# Reshaping a Minibinder Against Thioredoxin

The surface that our binder covered on thioredoxin was a patch of loops and helix ends, with an exposed tryptophan, several small hydrophobic residues and stretches of accessible backbone. The binder, 81 residues long, laid two helices across it.

Target sequence: MSDKIKHVTDASFEADVLQAQGPVLVDYWAEWCGPCKMIAPVLDDIAATYEGKLTVAKLNIDENQETPAKHGVRGIPTLMLFKNGNVEATKVGALSKSQLAAFLDAHL

Starting binder: DMSLKEQIRRTIRRIRMARRGIRFAIGGIRFYIREIKNTSDSDEKRNYKIQLKLTIESLKILKRRLRRNKRRLRRLLREAQ

Every structure, and every judgment that binding rose, fell or held, came from computation rather than measurement. In each trial, a script made one replacement in the parent sequence, meaning the best design up to that point.

## Trial 1: L62->R

In terms of predicted binding, L62->R was a large step backward. The leucine, on the binder's second helix, had rested against target W32, whereas the arginine variant could not be placed reliably. Presumably a charged side chain was a poor substitute for that hydrophobic contact, and the leucine stayed.

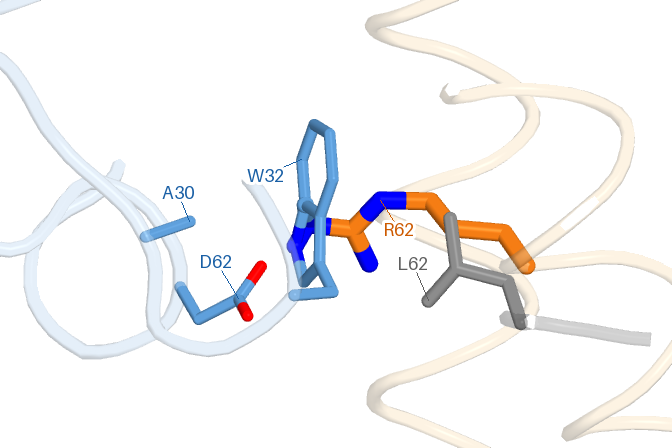
L62->R near target A30, W32 and D62, with the old side chain gray, the new one orange and target residues blue. The close-ups each come from a single predicted structure, whose polar contacts are dashed; the text counts only contacts that most of the models share.

## Trial 2: Q51->E

The computed outcome of Q51->E was a complex about as stable as before. Both side chains lay against target G93 from the second helix, so their similar shape may have mattered more than charge. The parent sequence kept its glutamine.

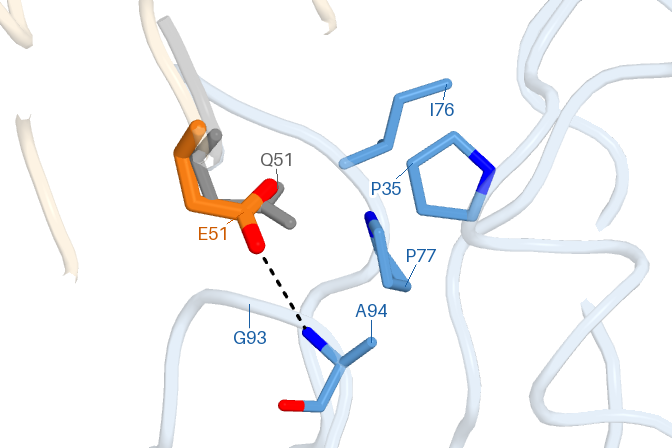
Q51->E beside target P35, G93 and A94.

## Trial 3: R65->L

It seemed that R65->L left predicted affinity about where it was. This second-helix arginine had only grazed target E31 and W32, and leucine made no lasting contact. There was apparently little to lose, and the replacement was not retained.

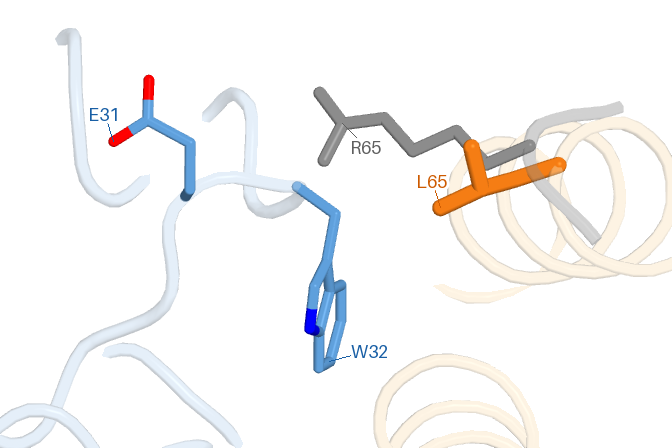
R65->L with target E31 and W32.

## Trial 4: L62->A

Binding was evaluated for L62->A, which was predicted to hurt it. With the leucine that had met target W32 cut back, the model found no dependable binding arrangement. Alanine was nonpolar but probably too short to reach the ring, and it was discarded.

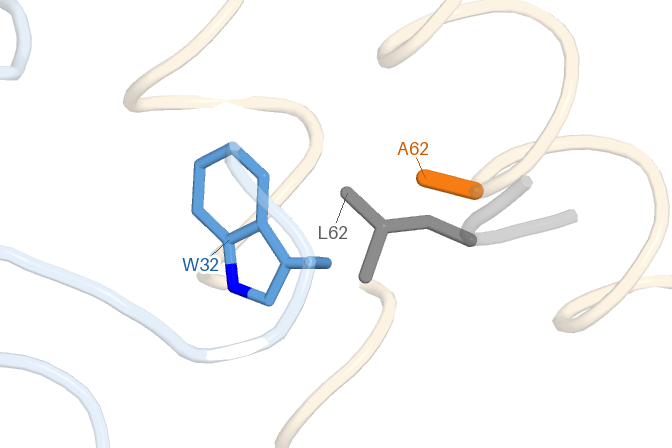
L62->A next to target W32.

## Trial 5: L62->W

For L62->W, modelled binding was far lower. Once again, leucine's contact with target W32 gave way to an uncertain placement, and the parent sequence stood. Since charged, small and bulky replacements had all lost ground, we could infer a preference for a medium-sized hydrophobic side chain.

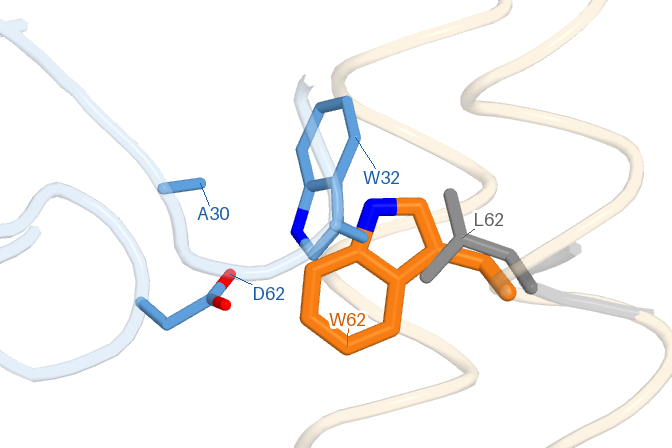
L62->W laid onto the earlier design's pose, with target A30, W32 and D62.

## Trial 6: R20->F

When R20->F was introduced, the predicted verdict for binding was improvement. On the first helix, arginine had leaned on target Q65; phenylalanine kept that contact and also reached target I61, a plausible partner for a nonpolar ring.

The interface shifted elsewhere too. Binder Q51 gained contact with target M38 and a hydrogen bond to the backbone of target A94, while binder Y32 traded target V92 for P35. Target R74 lost its contact with binder F31, but also its closeness to the like-charged binder R34. Any of these shifts might have contributed, and the variant became the parent sequence.

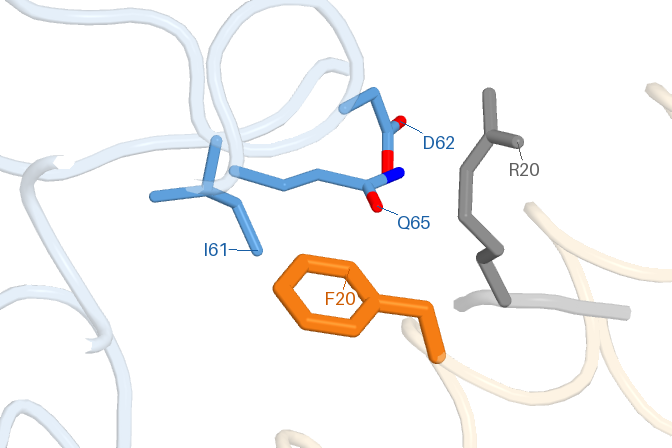
R20->F among target I61, D62 and Q65.

## Trial 7: M17->Q

In terms of computed binding, M17->Q was neither a gain nor a loss. The first-helix methionine had rested on target D62, and glutamine instead formed a hydrogen bond to that residue's backbone. The bond perhaps only repaid the lost packing and the cost of shedding water, and methionine remained.

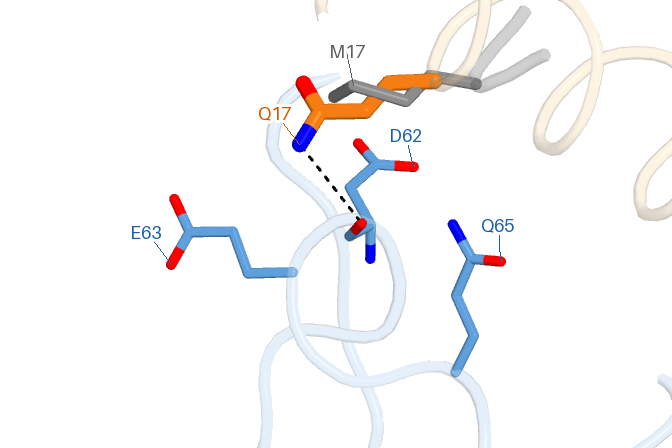
M17->Q alongside target D62, E63 and Q65.

## Trial 8: Y32->L

The modelled outcome of Y32->L was a less stable complex. From the first helix, tyrosine had touched target P35 and G93, but leucine held no consistent contact. It likely lacked the reach and flat face of a ring, and it was dropped.

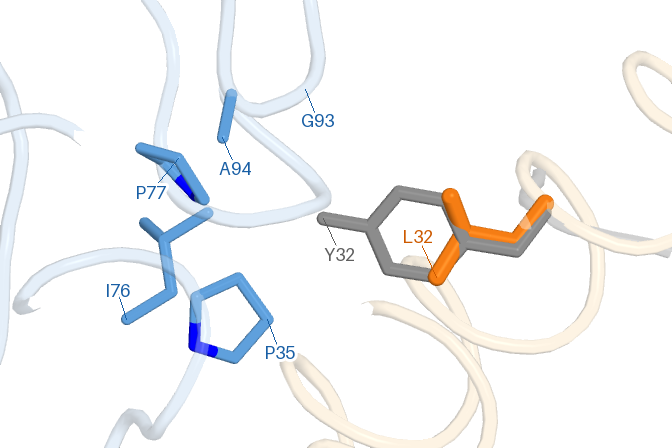
Y32->L with target P35, I76 and G93.

## Trial 9: Y32->F

It appeared that Y32->F left predicted affinity higher. Phenylalanine still lay against target G93, though no longer against P35, so the contacts alone did not explain the gain. Taken with the leucine result, this suggested that the ring was useful and the hydroxyl unhelpful. Binder F32 joined F20 in the parent sequence.

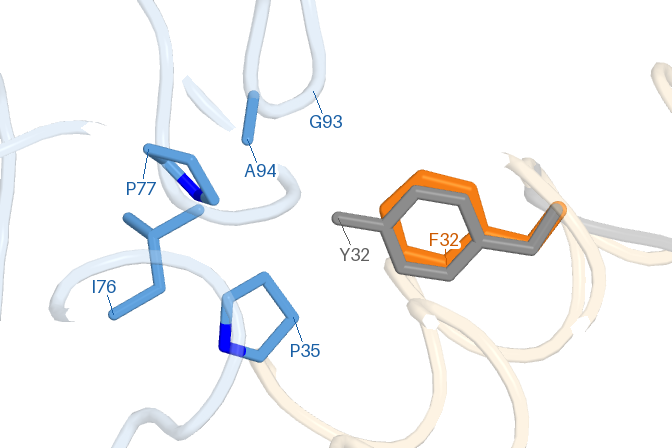
Y32->F with target P35, I76 and G93.

## Trial 10: F24->I

Binding was computed for F24->I, which helped it greatly. This first-helix phenylalanine had sat among target W32, I61, V73, R74, G75 and I76, and isoleucine kept all those neighbours except V73. Meanwhile, binder F20 reached target P68, and binder S58 lost a hydrogen bond to the backbone of target G34.

Why might a smaller residue have done better? Perhaps its compact, branched shape let the helix settle more comfortably against the target's loops. The replacement was carried forward.

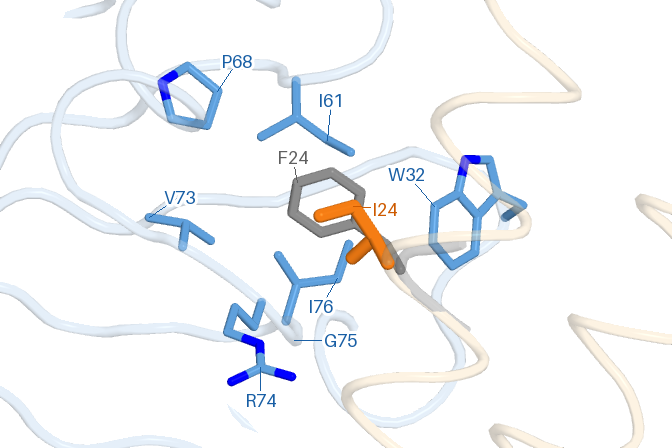
F24->I surrounded by target W32, I61, P68 and V73 through I76.

## Trial 11: M17->Q

For M17->Q, now made in the updated parent sequence, predicted binding was steady. This time glutamine preserved the packing against target D62 while also hydrogen bonding to its backbone. Even that brought no evident advantage, so methionine stayed.

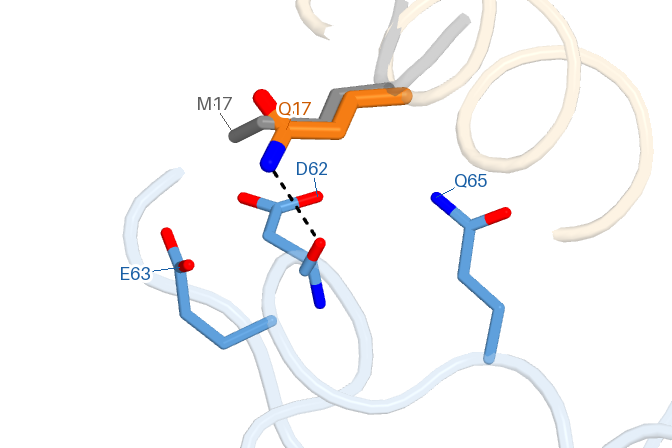
M17->Q near target D62, E63 and Q65.

## Trial 12: N47->M

With N47->M introduced, the computed verdict was essentially no change. The second-helix asparagine had brushed target M38 and A94, and methionine brushed only M38. The position was probably too peripheral for added hydrophobicity to pay, and the replacement was set aside.

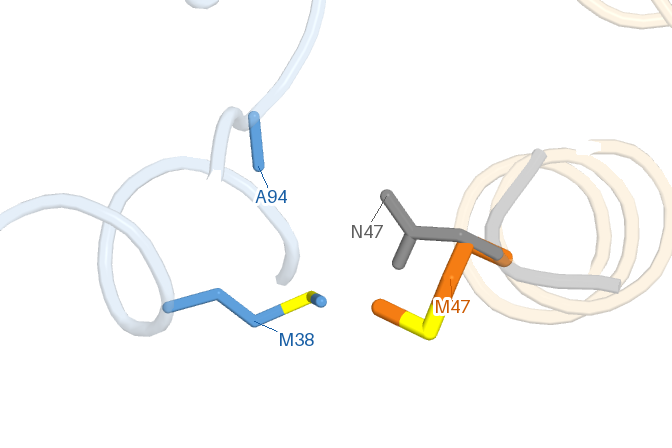
N47->M beside target M38 and A94.

## Trial 13: E44->D

In terms of predicted binding, E44->D was about level with the parent sequence. Either acid, early in the second helix, only skimmed target Q99. Shortening such a loosely engaged side chain presumably altered little, and glutamate was kept.

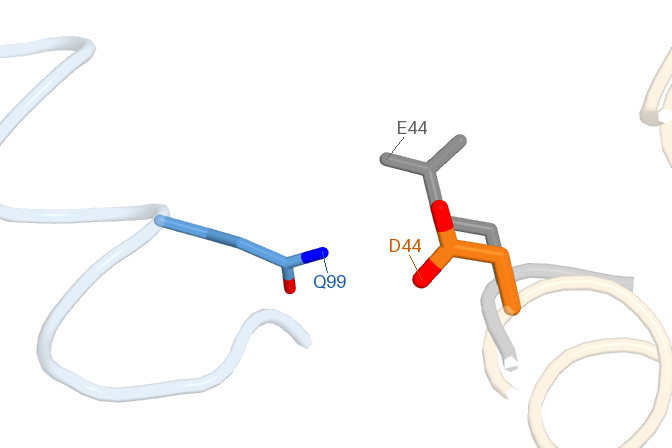
E44->D with target Q99.

## Trial 14: I24->Y

The predicted outcome of I24->Y was a destabilized complex. Tyrosine kept isoleucine's neighbours, added target V73 and hydrogen bonded to its backbone. Binder S58 regained its bond to the backbone of target G34, but binder F20 lost target P68.

That pattern resembled the earlier one with phenylalanine, suggesting that an aromatic ring here held the binder in a less favorable position despite the extra hydrogen bonds. Isoleucine remained.

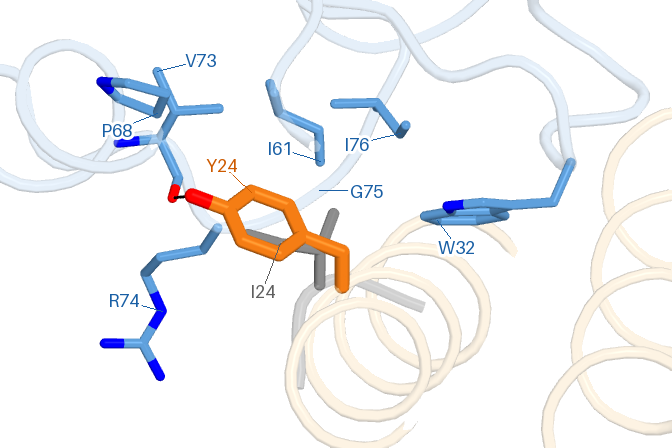
I24->Y amid target W32, I61, P68 and V73 through I76.

## Trial 15: I61->G

It seemed that I61->G left modelled affinity roughly unchanged. Neither residue at this second-helix position engaged the target consistently, although binder S58 picked up the hydrogen bond to the backbone of target G34. Glycine's usual cost to a helix was not apparent in the outcome, but the replacement was not adopted.

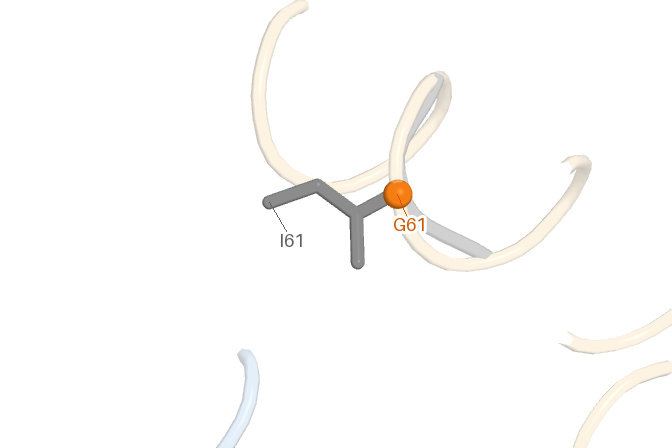
I61->G on the binder, with no target residue near enough to draw.

## Trial 16: F31->H

Binding was modelled for F31->H, which neither helped nor hurt it appreciably. Both rings rested on target V92 from the first helix, and histidine added a hydrogen bond to its backbone. The cost of burying a more polar ring may have offset that bond, and phenylalanine stayed.

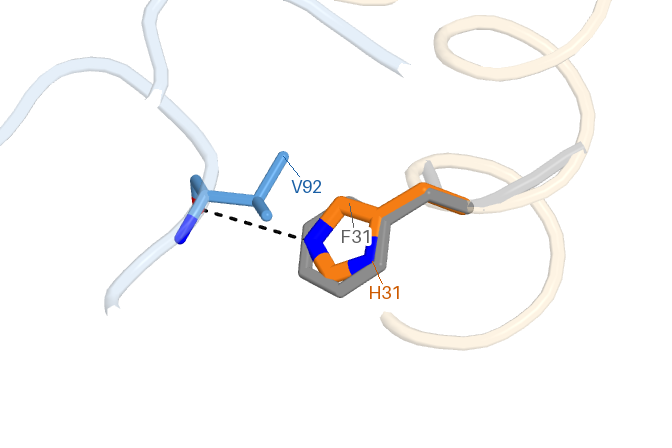
F31->H next to target V92.

## Trial 17: R16->K

For R16->K, expected binding held steady. Both first-helix residues carried a positive charge and made only glancing contact with target Q65, which probably explained the indifference. The parent sequence was left as it was.

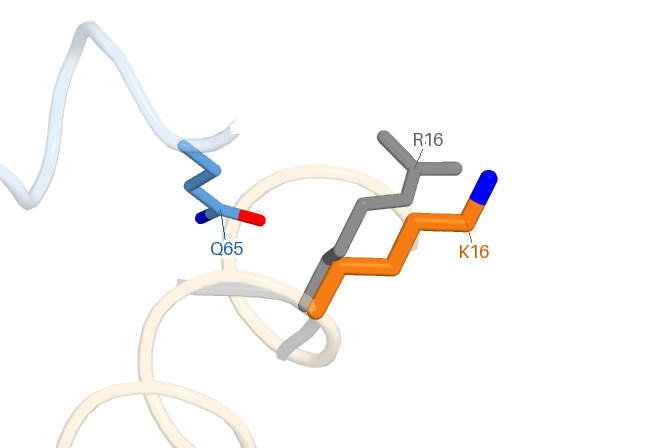
R16->K near target Q65.

## What thioredoxin wanted from a binder

The best design overall carried R20->F + Y32->F + F24->I, and it was predicted to bind far better than the start, with a confidently modelled interface.

Final binder: DMSLKEQIRRTIRRIRMARFGIRIAIGGIRFFIREIKNTSDSDEKRNYKIQLKLTIESLKILKRRLRRNKRRLRRLLREAQ

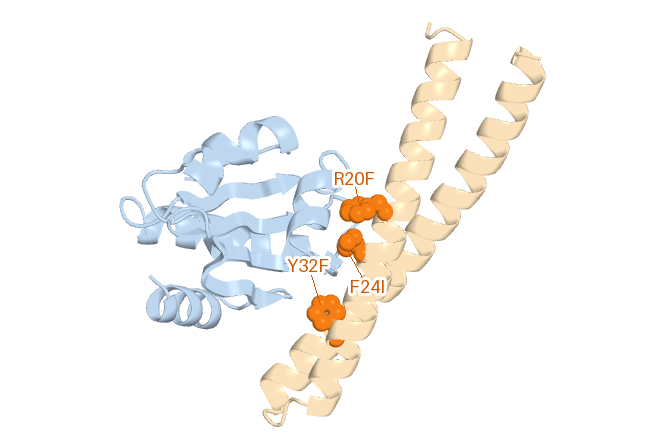
The whole final complex, with the target pale blue, the binder pale orange and the side chains from R20->F + Y32->F + F24->I as orange spheres.

On the binder's first helix, the predictions favored hydrophobic side chains of particular shapes: phenylalanine at position 20 against target I61, Q65 and P68; compact isoleucine at 24 among target W32, I61 and the R74 to I76 loop; and phenylalanine at 32 over target G93.

On the second helix, they favored leucine at 62 against target W32. Binder S58 hydrogen bonded to that tryptophan's backbone, and binder L54 covered target G34, P35 and M38, though neither position was varied. Binder Q51 bonded to the backbone of target A94, a contact that arose only after that position had been tested.

The predictions argued against arginine, alanine or tryptophan at binder position 62, against either aromatic residue tried at 24, and against leucine at 32. Replacements at the fringe made little difference, and added hydrogen bonds did not reliably help. Above all, they favored nonpolar side chains sized to fit their part of the surface.